# Shaping a minibinder against a RelE/ParE family toxin

The target is a Bacteroidota toxin of the RelE/ParE family, part of a type II toxin-antitoxin system. The site combines a pair of strands, a helix near the C-terminus and adjoining loops rich in arginine and lysine.

Target sequence: MPLKYLLSREAEDDLLDAYDWYEQQRVGLGEEFLESMESARETILKNPETYRIRYKKRIRAFLVNRFPYLILYILENETVNVVAIFHTSRNPRILIKRFGK

Starting binder, a helical protein of 90 residues: MSVEEMIKDLVEILRKLVKRTGLKNEKLEESIEKLEEIVKSGEIDPEEIMEILDDVYDIIEEHFEDDDEDVKLIFLFIEILFEILKAMSQ

In silico complex, binder last:
């Protein structure tokens, strides 16, 4: 079966918030952000495991091209579950509520 | 957060975990001390730090399950730091 790529509700909100913010900075910049996000999605789906992590239910990170954002995800049951789309300037501790349940 | 700030936070969580669990591991203590020295000096060598983080990751993975909140935070910080440090080393 092909790998699935699903965003949590919180990750969908992160994506929309980032898109809206960039579009407000300059018309078309939100679309450029989405292009980088799609490129990241394609890369993740080709190699969902990082060099250091082997089939564990553990958070993984991918740095998005051109924009200071990380895609944070968990690989489980042949599905990439995107937990957050996270600005690199923010404190990762705020994400514990998304993982601690 | 800067790389330095993230390393400082990671050290705090590592020290908390070690104190709370009583783990005694010489290599882990050495790795934490190296990270503390890097925070104090402010000198960021991406490859050096990635090697230290790789050692920490392996030790924590070997000794703990990932259902512990501090362990989850440690892995989250290490994953983020790795991605940022890889980009800096390019």
């Amino acid at each position: 079966m092909p790998l699935k790529y699903l965003l949590s509700r919180e990750a969908e909100d992160d994506l929309l918030d980032a898109y809206d913010w960039y579009e407000q900075q300059r018309v078309g910049l939100g679309e450029e952000f989405l292009e980088s996000m799609e490129s990241a999605r394609e890369t993740i789906l080709k190699n969902p495991e990082t060099y250091r992590i082997r089939y564990k239910k553990r958070i993984r990170a991918f740095l998005v091209n051109r924009f200071p954002y990380l895609i944070l995800y968990i690989l489980e049951n042949e599905t990439v579950n995107v937990v957050a789309i996270f600005h690199t300037s923010r404190n990762p501790r705020i994400l514990i509520k998304r993982f601690g349940k | 957060m800067s790389v330095e700030e993230m390393i400082k936070d990671l050290v705090e969580i590592l020290r908390k975990l070690v104190k709370r669990t009583g783990l005694k591991n010489e290599k882990l203590e050495e790795s934490i001390e190296k990270l503390e020295e890097i925070v104090k000096s402010g000198e960021i060598d991406p490859e050096e730090i990635m090697e230290i983080l790789d050692d920490v990751y392996d030790i924590i993975e070997e000794h703990f399950e990932d259902d512990d909140e501090d362990v989850k935070l440690i892995f989250l910080f290490i994953e983020i730091l790795f991605e940022i440090l890889k980009a800096m080393s390019q």

Every structure and binding effect described here is computed rather than measured.

In the starting model, binder helix 4 lies across the site. Its Leu73, Leu76, Phe77 and Ile80 meet a surface that includes target Ile59, Leu70, Pro92, Ile96 and Phe99, while its Glu79 and Glu83 lie along the strand from target Arg60 to Leu63. Helix 1 reaches target Arg93, helix 3 faces target Arg52 and Arg58, and the binder's N-terminus pairs with the backbone of target Thr88 and Ser89. Each step mutates the best design so far, the parent sequence, and is compared with it.

## Step 1: Tyr57Trp + Glu69Leu

Tyr57Trp + Glu69Leu is expected to leave binding about as it is. In binder helix 3, tryptophan still rests against target Arg58 but lacks the tyrosine's hydrogen bond to it. In helix 4, leucine takes over the glutamate's contact with target Ile96. Either both changes matter little or they offset each other, and the parent sequence stays.

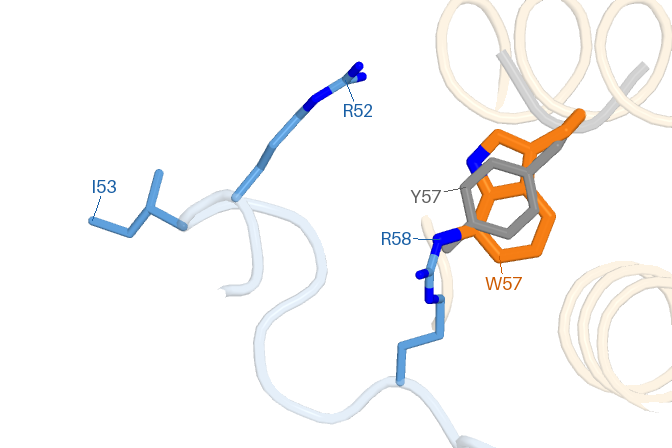
Tyr57Trp near target Arg52, Ile53 and Arg58, with the old side chain in gray, the new one in orange and target residues in blue. The close-ups each come from a single predicted structure, whose polar contacts are dashed; some don't hold up in repeat predictions, and the text doesn't count them.

## Step 2: Asp54Trp + Phe77Leu

The Asp54Trp + Phe77Leu variant is thought to be less able to bind the target. Asp54, in binder helix 3, forms a salt bridge with target Arg52, whereas tryptophan finds no lasting partner. In helix 4, the smaller leucine keeps target Pro92 but no longer reaches Arg93 as the phenyl ring does. Either loss could account for the decline, and neither mutation is kept.

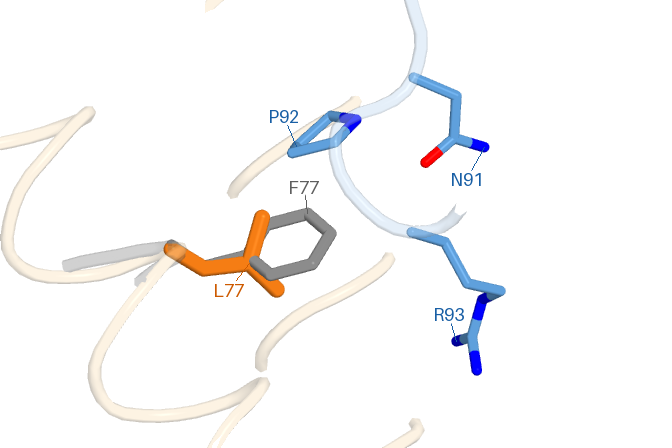
Phe77Leu beside target Asn91, Pro92 and Arg93.

## Step 3: Glu12Val + Glu83Tyr

Where Glu12Val + Glu83Tyr is made, predicted affinity falls steeply, and the binder can no longer be placed reliably. In the parent sequence, Glu12 of helix 1 only grazes target Arg93. Glu83 is more involved, lying against target Ala61 and Phe62 and hydrogen bonding to the backbone of Leu63. That makes position 83 the likelier culprit, although a double mutation cannot settle it.

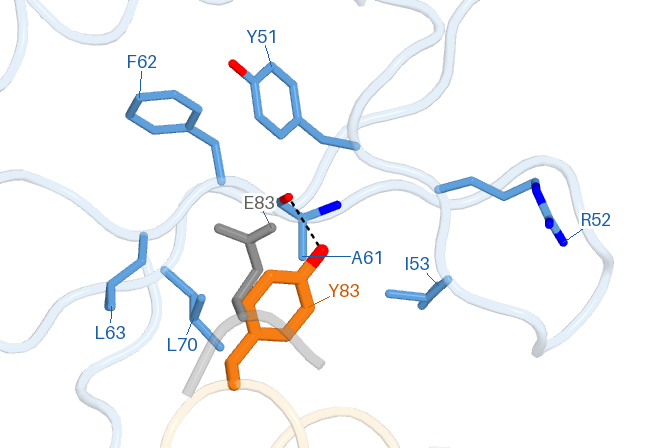
Glu83Tyr with target Ala61, Phe62, Leu63 and Leu70.

## Step 4: Leu76Ile

The binder with Leu76Ile is predicted to bind more avidly than the parent sequence. This residue sits midway along helix 4, where leucine touches target Ile59, Pro92 and Phe99. Isoleucine keeps Ile59 and Phe99 and trades Pro92 for Leu95 and Ile96, while binder Met6 moves against Pro92.

The isomers differ in where they branch, so the gain probably comes from a better fit to this hydrophobic patch. It comes despite binder Asp66 and Phe75 losing their hold on target Arg58. Leu76Ile is carried forward.

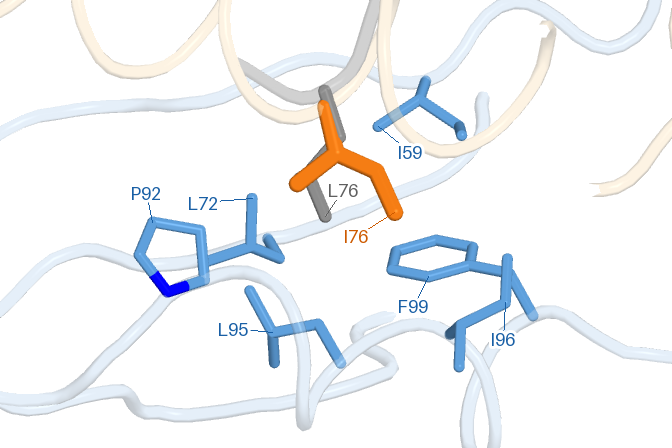
Leu76Ile among target Ile59, Pro92, Leu95, Ile96 and Phe99.

## Step 5: Ile13Asn

Were the binder to take on Ile13Asn, the expected result would be a loss of binding. Ile13, in helix 1, leans on target Arg93, which asparagine only brushes. Binder Asp9 and Phe77 also disengage from that arginine, and Lys72 leaves target Ile96. Asparagine is polar and a poor helix former, so it may unsettle the binder's own packing as well as the interface. Ile13 stays.

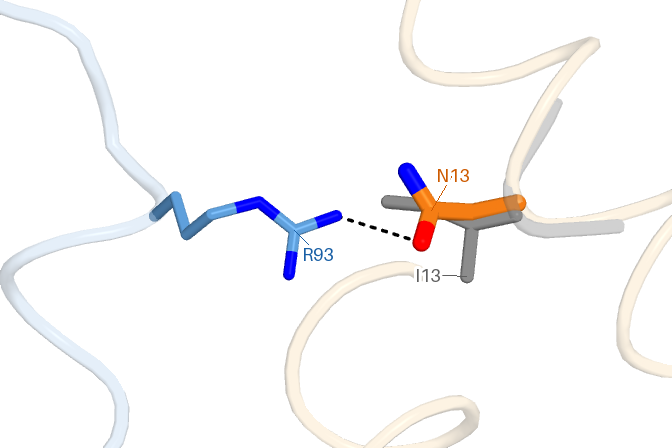
Ile13Asn next to target Arg93.

## Step 6: Asp9Tyr + Glu61Arg

The Asp9Tyr + Glu61Arg pair largely spares predicted affinity. In helix 1, tyrosine gives up the aspartate's salt bridge with target Arg93 and just skims Asn91, and binder Ile13 and Phe77 lose Arg93 too. In helix 3, Glu61 has no stable partner in this parent, and arginine brings a like charge close to target Lys56.

The contacts look poorer and do not explain the tie, though they suggest that letting go of Arg93 need not be costly. The parent sequence is unchanged.

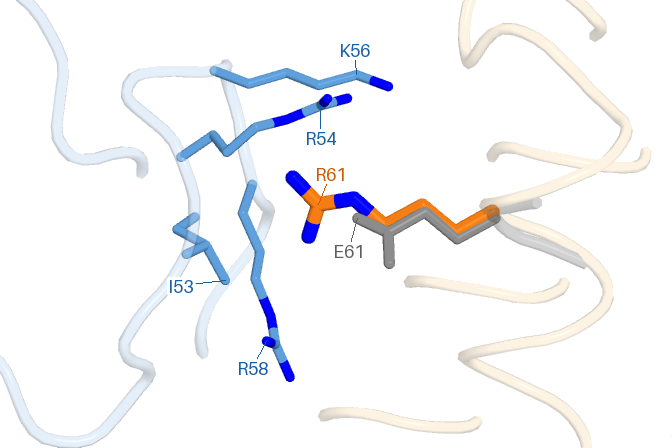
Glu61Arg near target Arg54, Lys56 and Arg58.

## Step 7: Lys72Ile + Phe77Tyr

Lys72Ile + Phe77Tyr is expected to improve binding. Both lie in helix 4. Isoleucine at 72 forfeits the lysine's hydrogen bond to the backbone of target Phe99 but keeps Ile96, now with a wholly nonpolar side chain, and removes a positive charge facing a basic site. Tyrosine at 77 retains the ring contacts with target Pro92 and Arg93 and adds a hydrogen bond to Asn91.

Elsewhere, binder Asp66 regains its salt bridge with target Arg58 as binder Tyr57 lets go of it. Either mutation could be responsible for the gain, and both are carried forward.

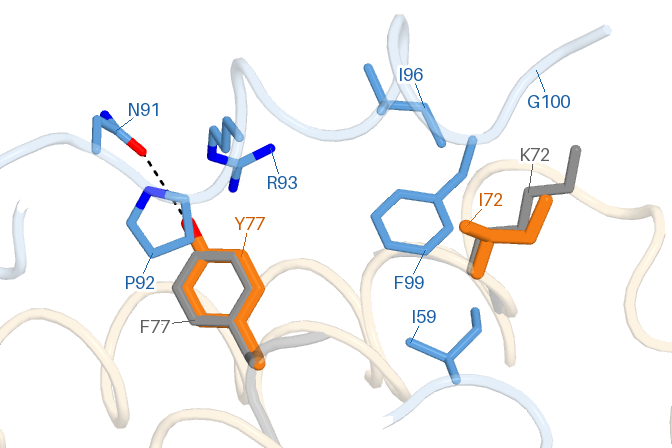
Lys72Ile + Phe77Tyr with target Asn91, Pro92, Arg93, Ile96 and Phe99.

## Step 8: Glu12Asp + Glu79Pro

The Glu12Asp + Glu79Pro variant is thought to bind about as well as the parent sequence. Binder Glu12 by now forms a salt bridge with target Arg93, which the shorter aspartate does not maintain. Proline at 79 gives up the glutamate's contact with target Arg60 and only grazes Ile59 and Ala61, and binder Glu83 loses its backbone hydrogen bond.

The tolerance of proline within helix 4 is surprising. New contacts, binder Ile76 with target Ile96 and binder Ile80 with target Phe86, may compensate. Neither mutation is adopted.

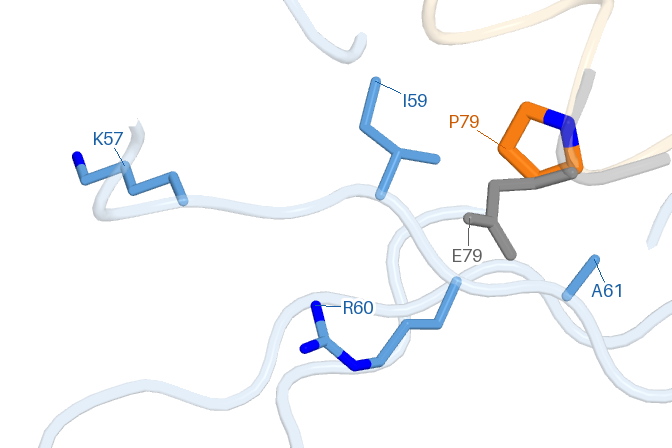
Glu79Pro beside target Ile59, Arg60 and Ala61.

## Step 9: Met6Pro + Tyr57Phe

With Met6Pro + Tyr57Phe, modelled affinity drops sharply. Binder Met6 rests on target Pro92, and proline loses that contact. Binder Met1 also loses its backbone pairing with target Thr88 and Ser89, as might happen if proline distorts helix 1. In helix 3, phenylalanine leaves target Lys57, the tyrosine's current partner, and scarcely reaches Arg58. Both mutations may contribute, and both are discarded.

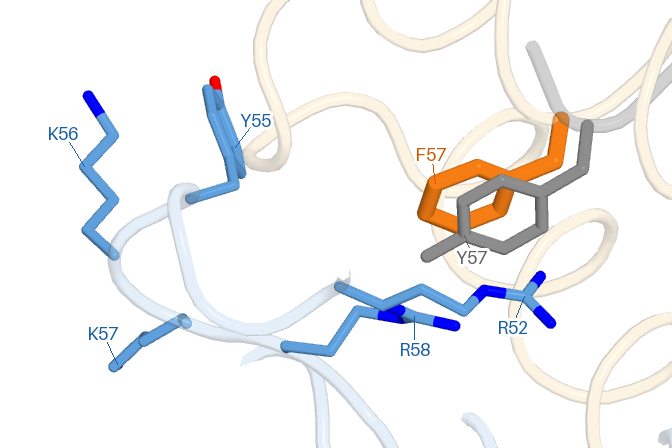
Tyr57Phe near target Lys56, Lys57 and Arg58.

## Step 10: Asp9Glu + Glu79Lys

The binder with Asp9Glu + Glu79Lys is predicted to bind far less avidly than the parent sequence, and no dependable arrangement of the complex emerges. The first mutation merely lengthens the acid paired with target Arg93. The second reverses the charge of a side chain lying against target Arg60. Repulsion there is the more natural suspect, but this step does not separate the two.

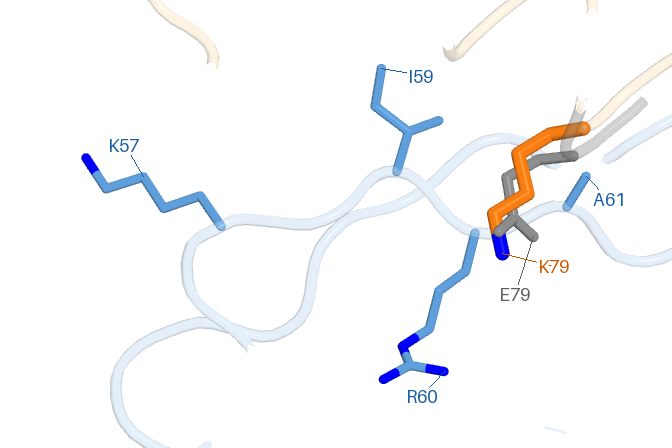
Glu79Lys with target Lys57, Ile59, Arg60 and Ala61.

## Step 11: Glu83His

Were the binder to take on Glu83His, the predicted result would be a severe loss of binding, again without a trustworthy model of the complex. This time position 83 is changed alone. Glutamate can run along target Ala61 and Phe62 and offer its carboxylate to the backbone of Leu63. A shorter, stiffer, largely neutral imidazole presumably cannot do the same, so Glu83 stays.

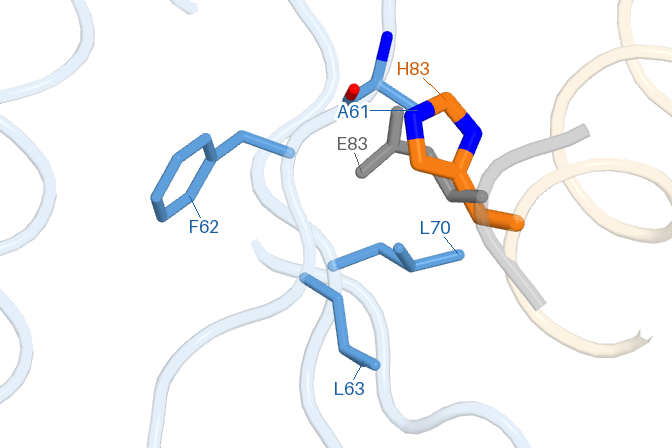
Glu83His facing target Ala61, Phe62, Leu63 and Leu70.

## Step 12: Ile72Ala

The Ile72Ala mutation compromises predicted affinity. Alanine hardly reaches target Ile96, and binder Glu69 loses that residue as well, although binder Ile76 picks it up. Alanine suits helices and carries no charge, so the cost probably reflects missing hydrophobic bulk at the interface. Ile72 is retained.

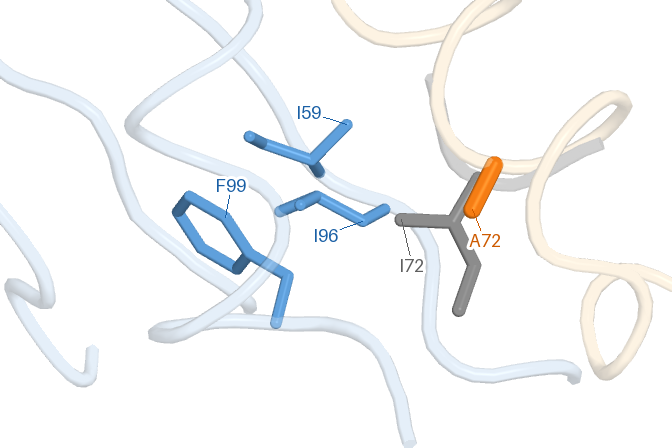
Ile72Ala near target Ile59, Ile96 and Phe99.

## Step 13: Glu83Val

Glu83Val is expected to weaken binding, though less drastically than histidine does. Valine touches target Ala61 and Leu63, but loses Phe62 and cannot hydrogen bond through its side chain. Binder Glu79 forms a hydrogen bond to the backbone of target Ala61, which may soften the loss. A small nonpolar residue seems to fit here without replacing what glutamate provides, and the parent sequence stands.

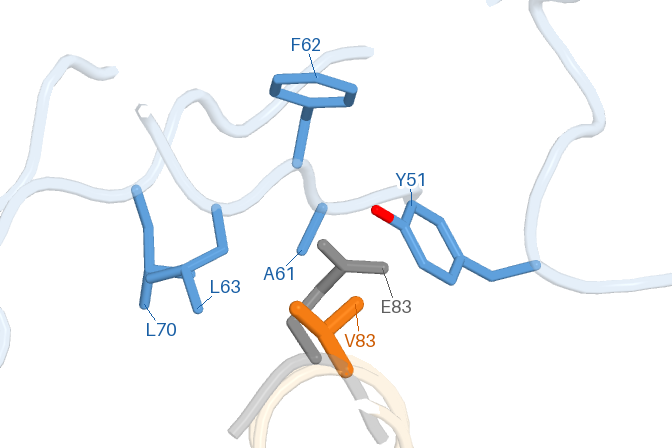
Glu83Val against target Ala61, Phe62 and Leu63.

## Step 14: Met1Gln + Glu79Leu

The Met1Gln + Glu79Leu variant is thought to be much less able to bind. At the binder's N-terminus, glutamine holds target Ser89 and Asn91 but releases Thr88 and Pro92. Leucine at 79 touches target Ala61 in place of Arg60.

The whole binder shifts, breaking the salt bridges from its Asp9 and Glu12 to target Arg93 and from its Asp66 to target Arg58. New contacts around target Arg54 and Lys56 apparently fail to compensate. The blame cannot be divided, and neither mutation is kept.

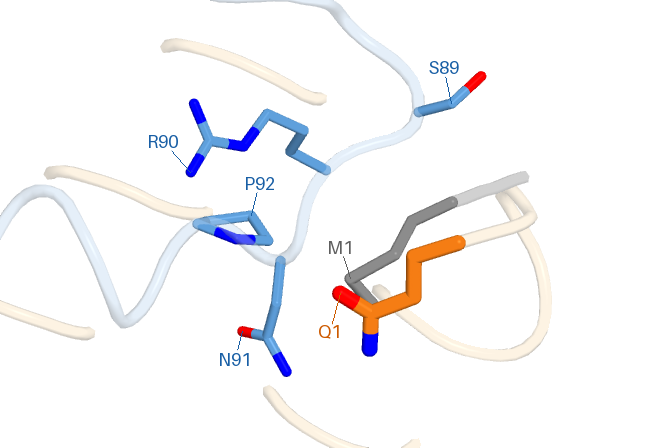
Met1Gln beside target Ser89, Arg90, Asn91 and Pro92.

## Step 15: Val56Ile + Ile84Leu

Where Val56Ile + Ile84Leu is made, predicted affinity climbs. Position 56, in helix 3, has no lasting target contact before or after, so any effect there is presumably within the binder. Near the end of helix 4, leucine reaches target Leu63, which isoleucine does not, extending the hydrophobic interface. That is the visible gain, although neither mutation is tested alone. Both are carried forward, despite binder Met1 losing its hydrogen bond to target Thr88.

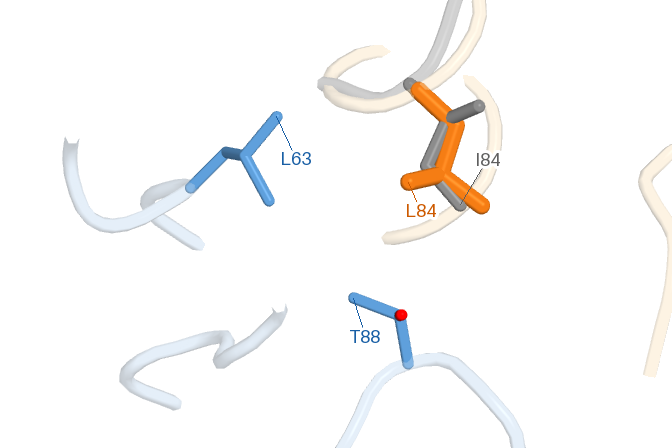
Ile84Leu near target Leu63 and Thr88.

## Step 16: Glu79Arg

The binder with Glu79Arg is predicted to bind much less avidly than the parent sequence. Arginine touches target Ile59 and hydrogen bonds to its backbone, but places a positive charge next to target Arg60. Binder Glu83 also loses target Phe62 and its hydrogen bond to Leu63. With lysine unfavorable in its pair and proline tolerated in another, the inference is that positive charge costs more here than simply removing the acid. Glu79 stays.

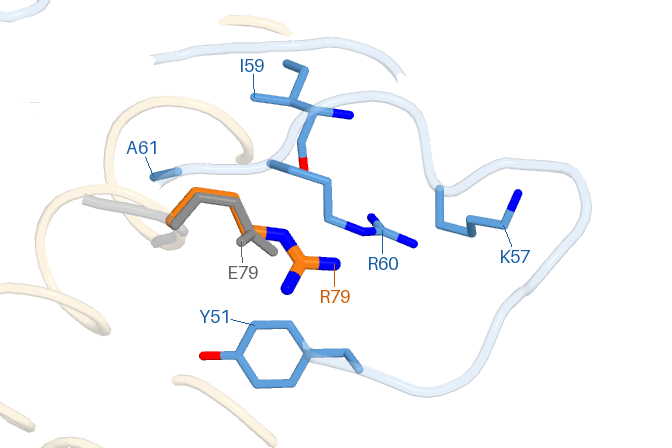
Glu79Arg with target Ile59, Arg60 and Ala61.

## Step 17: Tyr57Phe

Were the binder to take on Tyr57Phe alone, the expected result would be a loss of binding. The ring moves from target Lys57 to Arg58. The tyrosine makes no hydrogen bond to the target in this parent, so the contacts do not explain the cost. The decline is milder than in step 9, hinting that Met6Pro adds its own damage, although the parents differ. Tyr57 is retained.

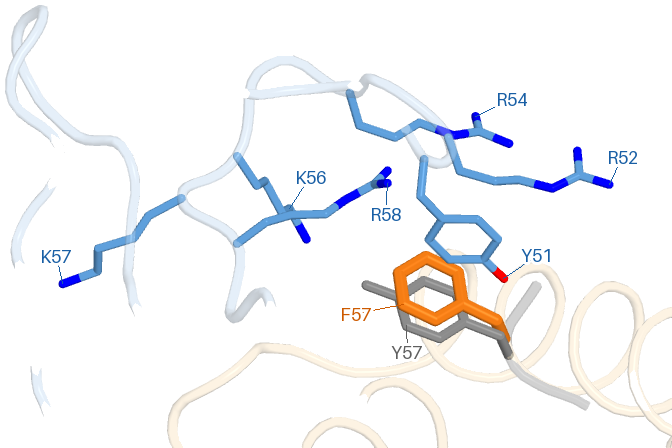
Tyr57Phe near target Arg54, Lys56, Lys57 and Arg58.

## Step 18: Glu61Asp + Ile72Asn

The Glu61Asp + Ile72Asn pair lowers predicted affinity. Aspartate keeps the salt bridge that binder Glu61 now makes with target Arg54, and adds one to Arg58 and a backbone hydrogen bond with Lys56. Asparagine at 72, however, leaves target Ile96 for Phe99, while binder Ile76 loses Phe99 and binder Leu84 loses target Leu63. Read alongside Ile72Ala, this suggests that lost hydrophobic packing outweighs the added polar contacts. Both mutations are dropped.

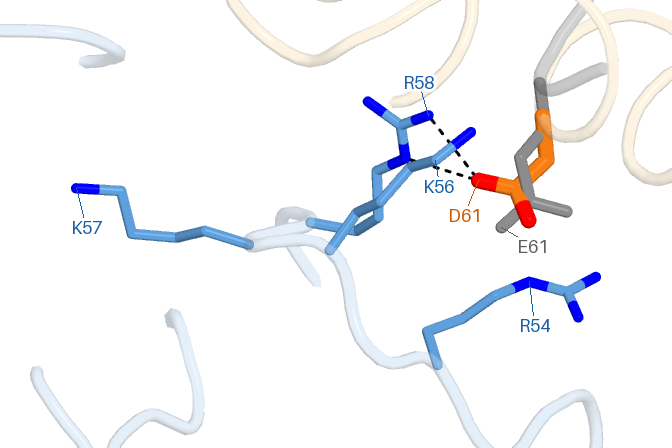
Glu61Asp among target Arg54, Lys56, Lys57 and Arg58.

## Step 19: Glu61Ile + Glu83Trp

Glu61Ile + Glu83Trp is expected to weaken binding greatly. Isoleucine at 61 exchanges the salt bridge with target Arg54 for a contact with Arg58. Tryptophan at 83 covers target Ala61, Phe62, Leu63 and Leu70, but hydrogen bonds to the backbone of Ala61 instead of Leu63, and binder Leu84 loses its target contact. Broad coverage does not rescue the variant, perhaps because the ring is too bulky, though removing the acid at 61 may also contribute.

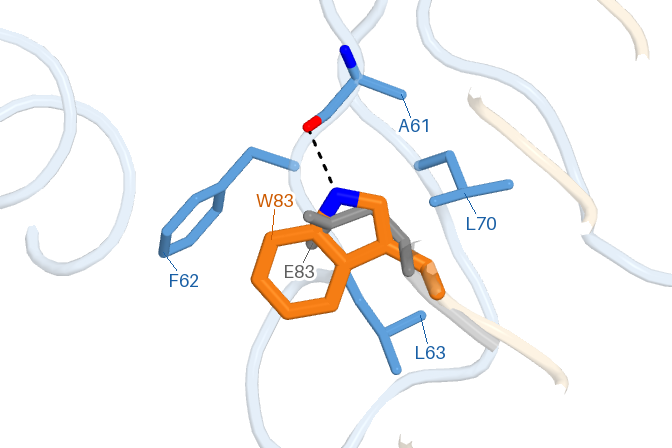
Glu83Trp over target Ala61, Phe62, Leu63 and Leu70.

## The resulting design

The best design overall comes from step 15 and carries Val56Ile + Lys72Ile + Leu76Ile + Phe77Tyr + Ile84Leu. It is predicted to bind far better than the starting binder, with a confidently modelled interface.

Final sequence: MSVEEMIKDLVEILRKLVKRTGLKNEKLEESIEKLEEIVKSGEIDPEEIMEILDDIYDIIEEHFEDDDEDVILIFIYIEILFELLKAMSQ

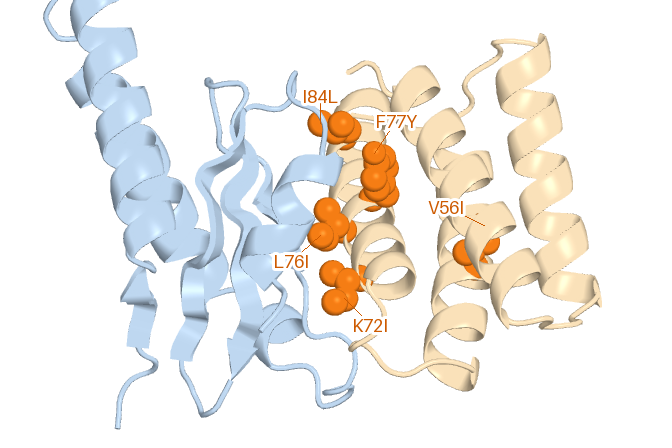
The final complex, with the target in pale blue, the binder in pale orange and the side chains that differ from the start as orange spheres.

## What this target wants from a binder

The predictions favor a closely fitted hydrophobic face on binder helix 4. Ile76 sits against target Ile59, Leu95 and Phe99, and is the only favorable change isolated on its own. Position 72 prefers a sizeable nonpolar side chain against target Ile96. Tyr77, spanning target Asn91 to Arg93, and Leu84, on target Leu63, each belong to a favorable pair. Binder Leu73 and Ile80 complete the face but are never varied.

Along the target strand, the predictions favor glutamate at binder position 83, where every replacement, alone or paired, fares worse, and the ring-bearing ones much worse. Glutamate also suits position 79, beside target Arg60. At the margins, binder Ile13 and Tyr57 are worth keeping. Binder Asp9, Asp58, Glu61 and Asp66 complement the target's arginines, though individual salt bridges appear negotiable.

The changes to avoid are positive charge at binder position 79, rings at 83, small or polar residues at 72, asparagine at 13, phenylalanine at 57 and probably proline at 6. Extra contacts alone do not secure better predicted binding, and the gains here come from modest changes that keep helix 4 seated.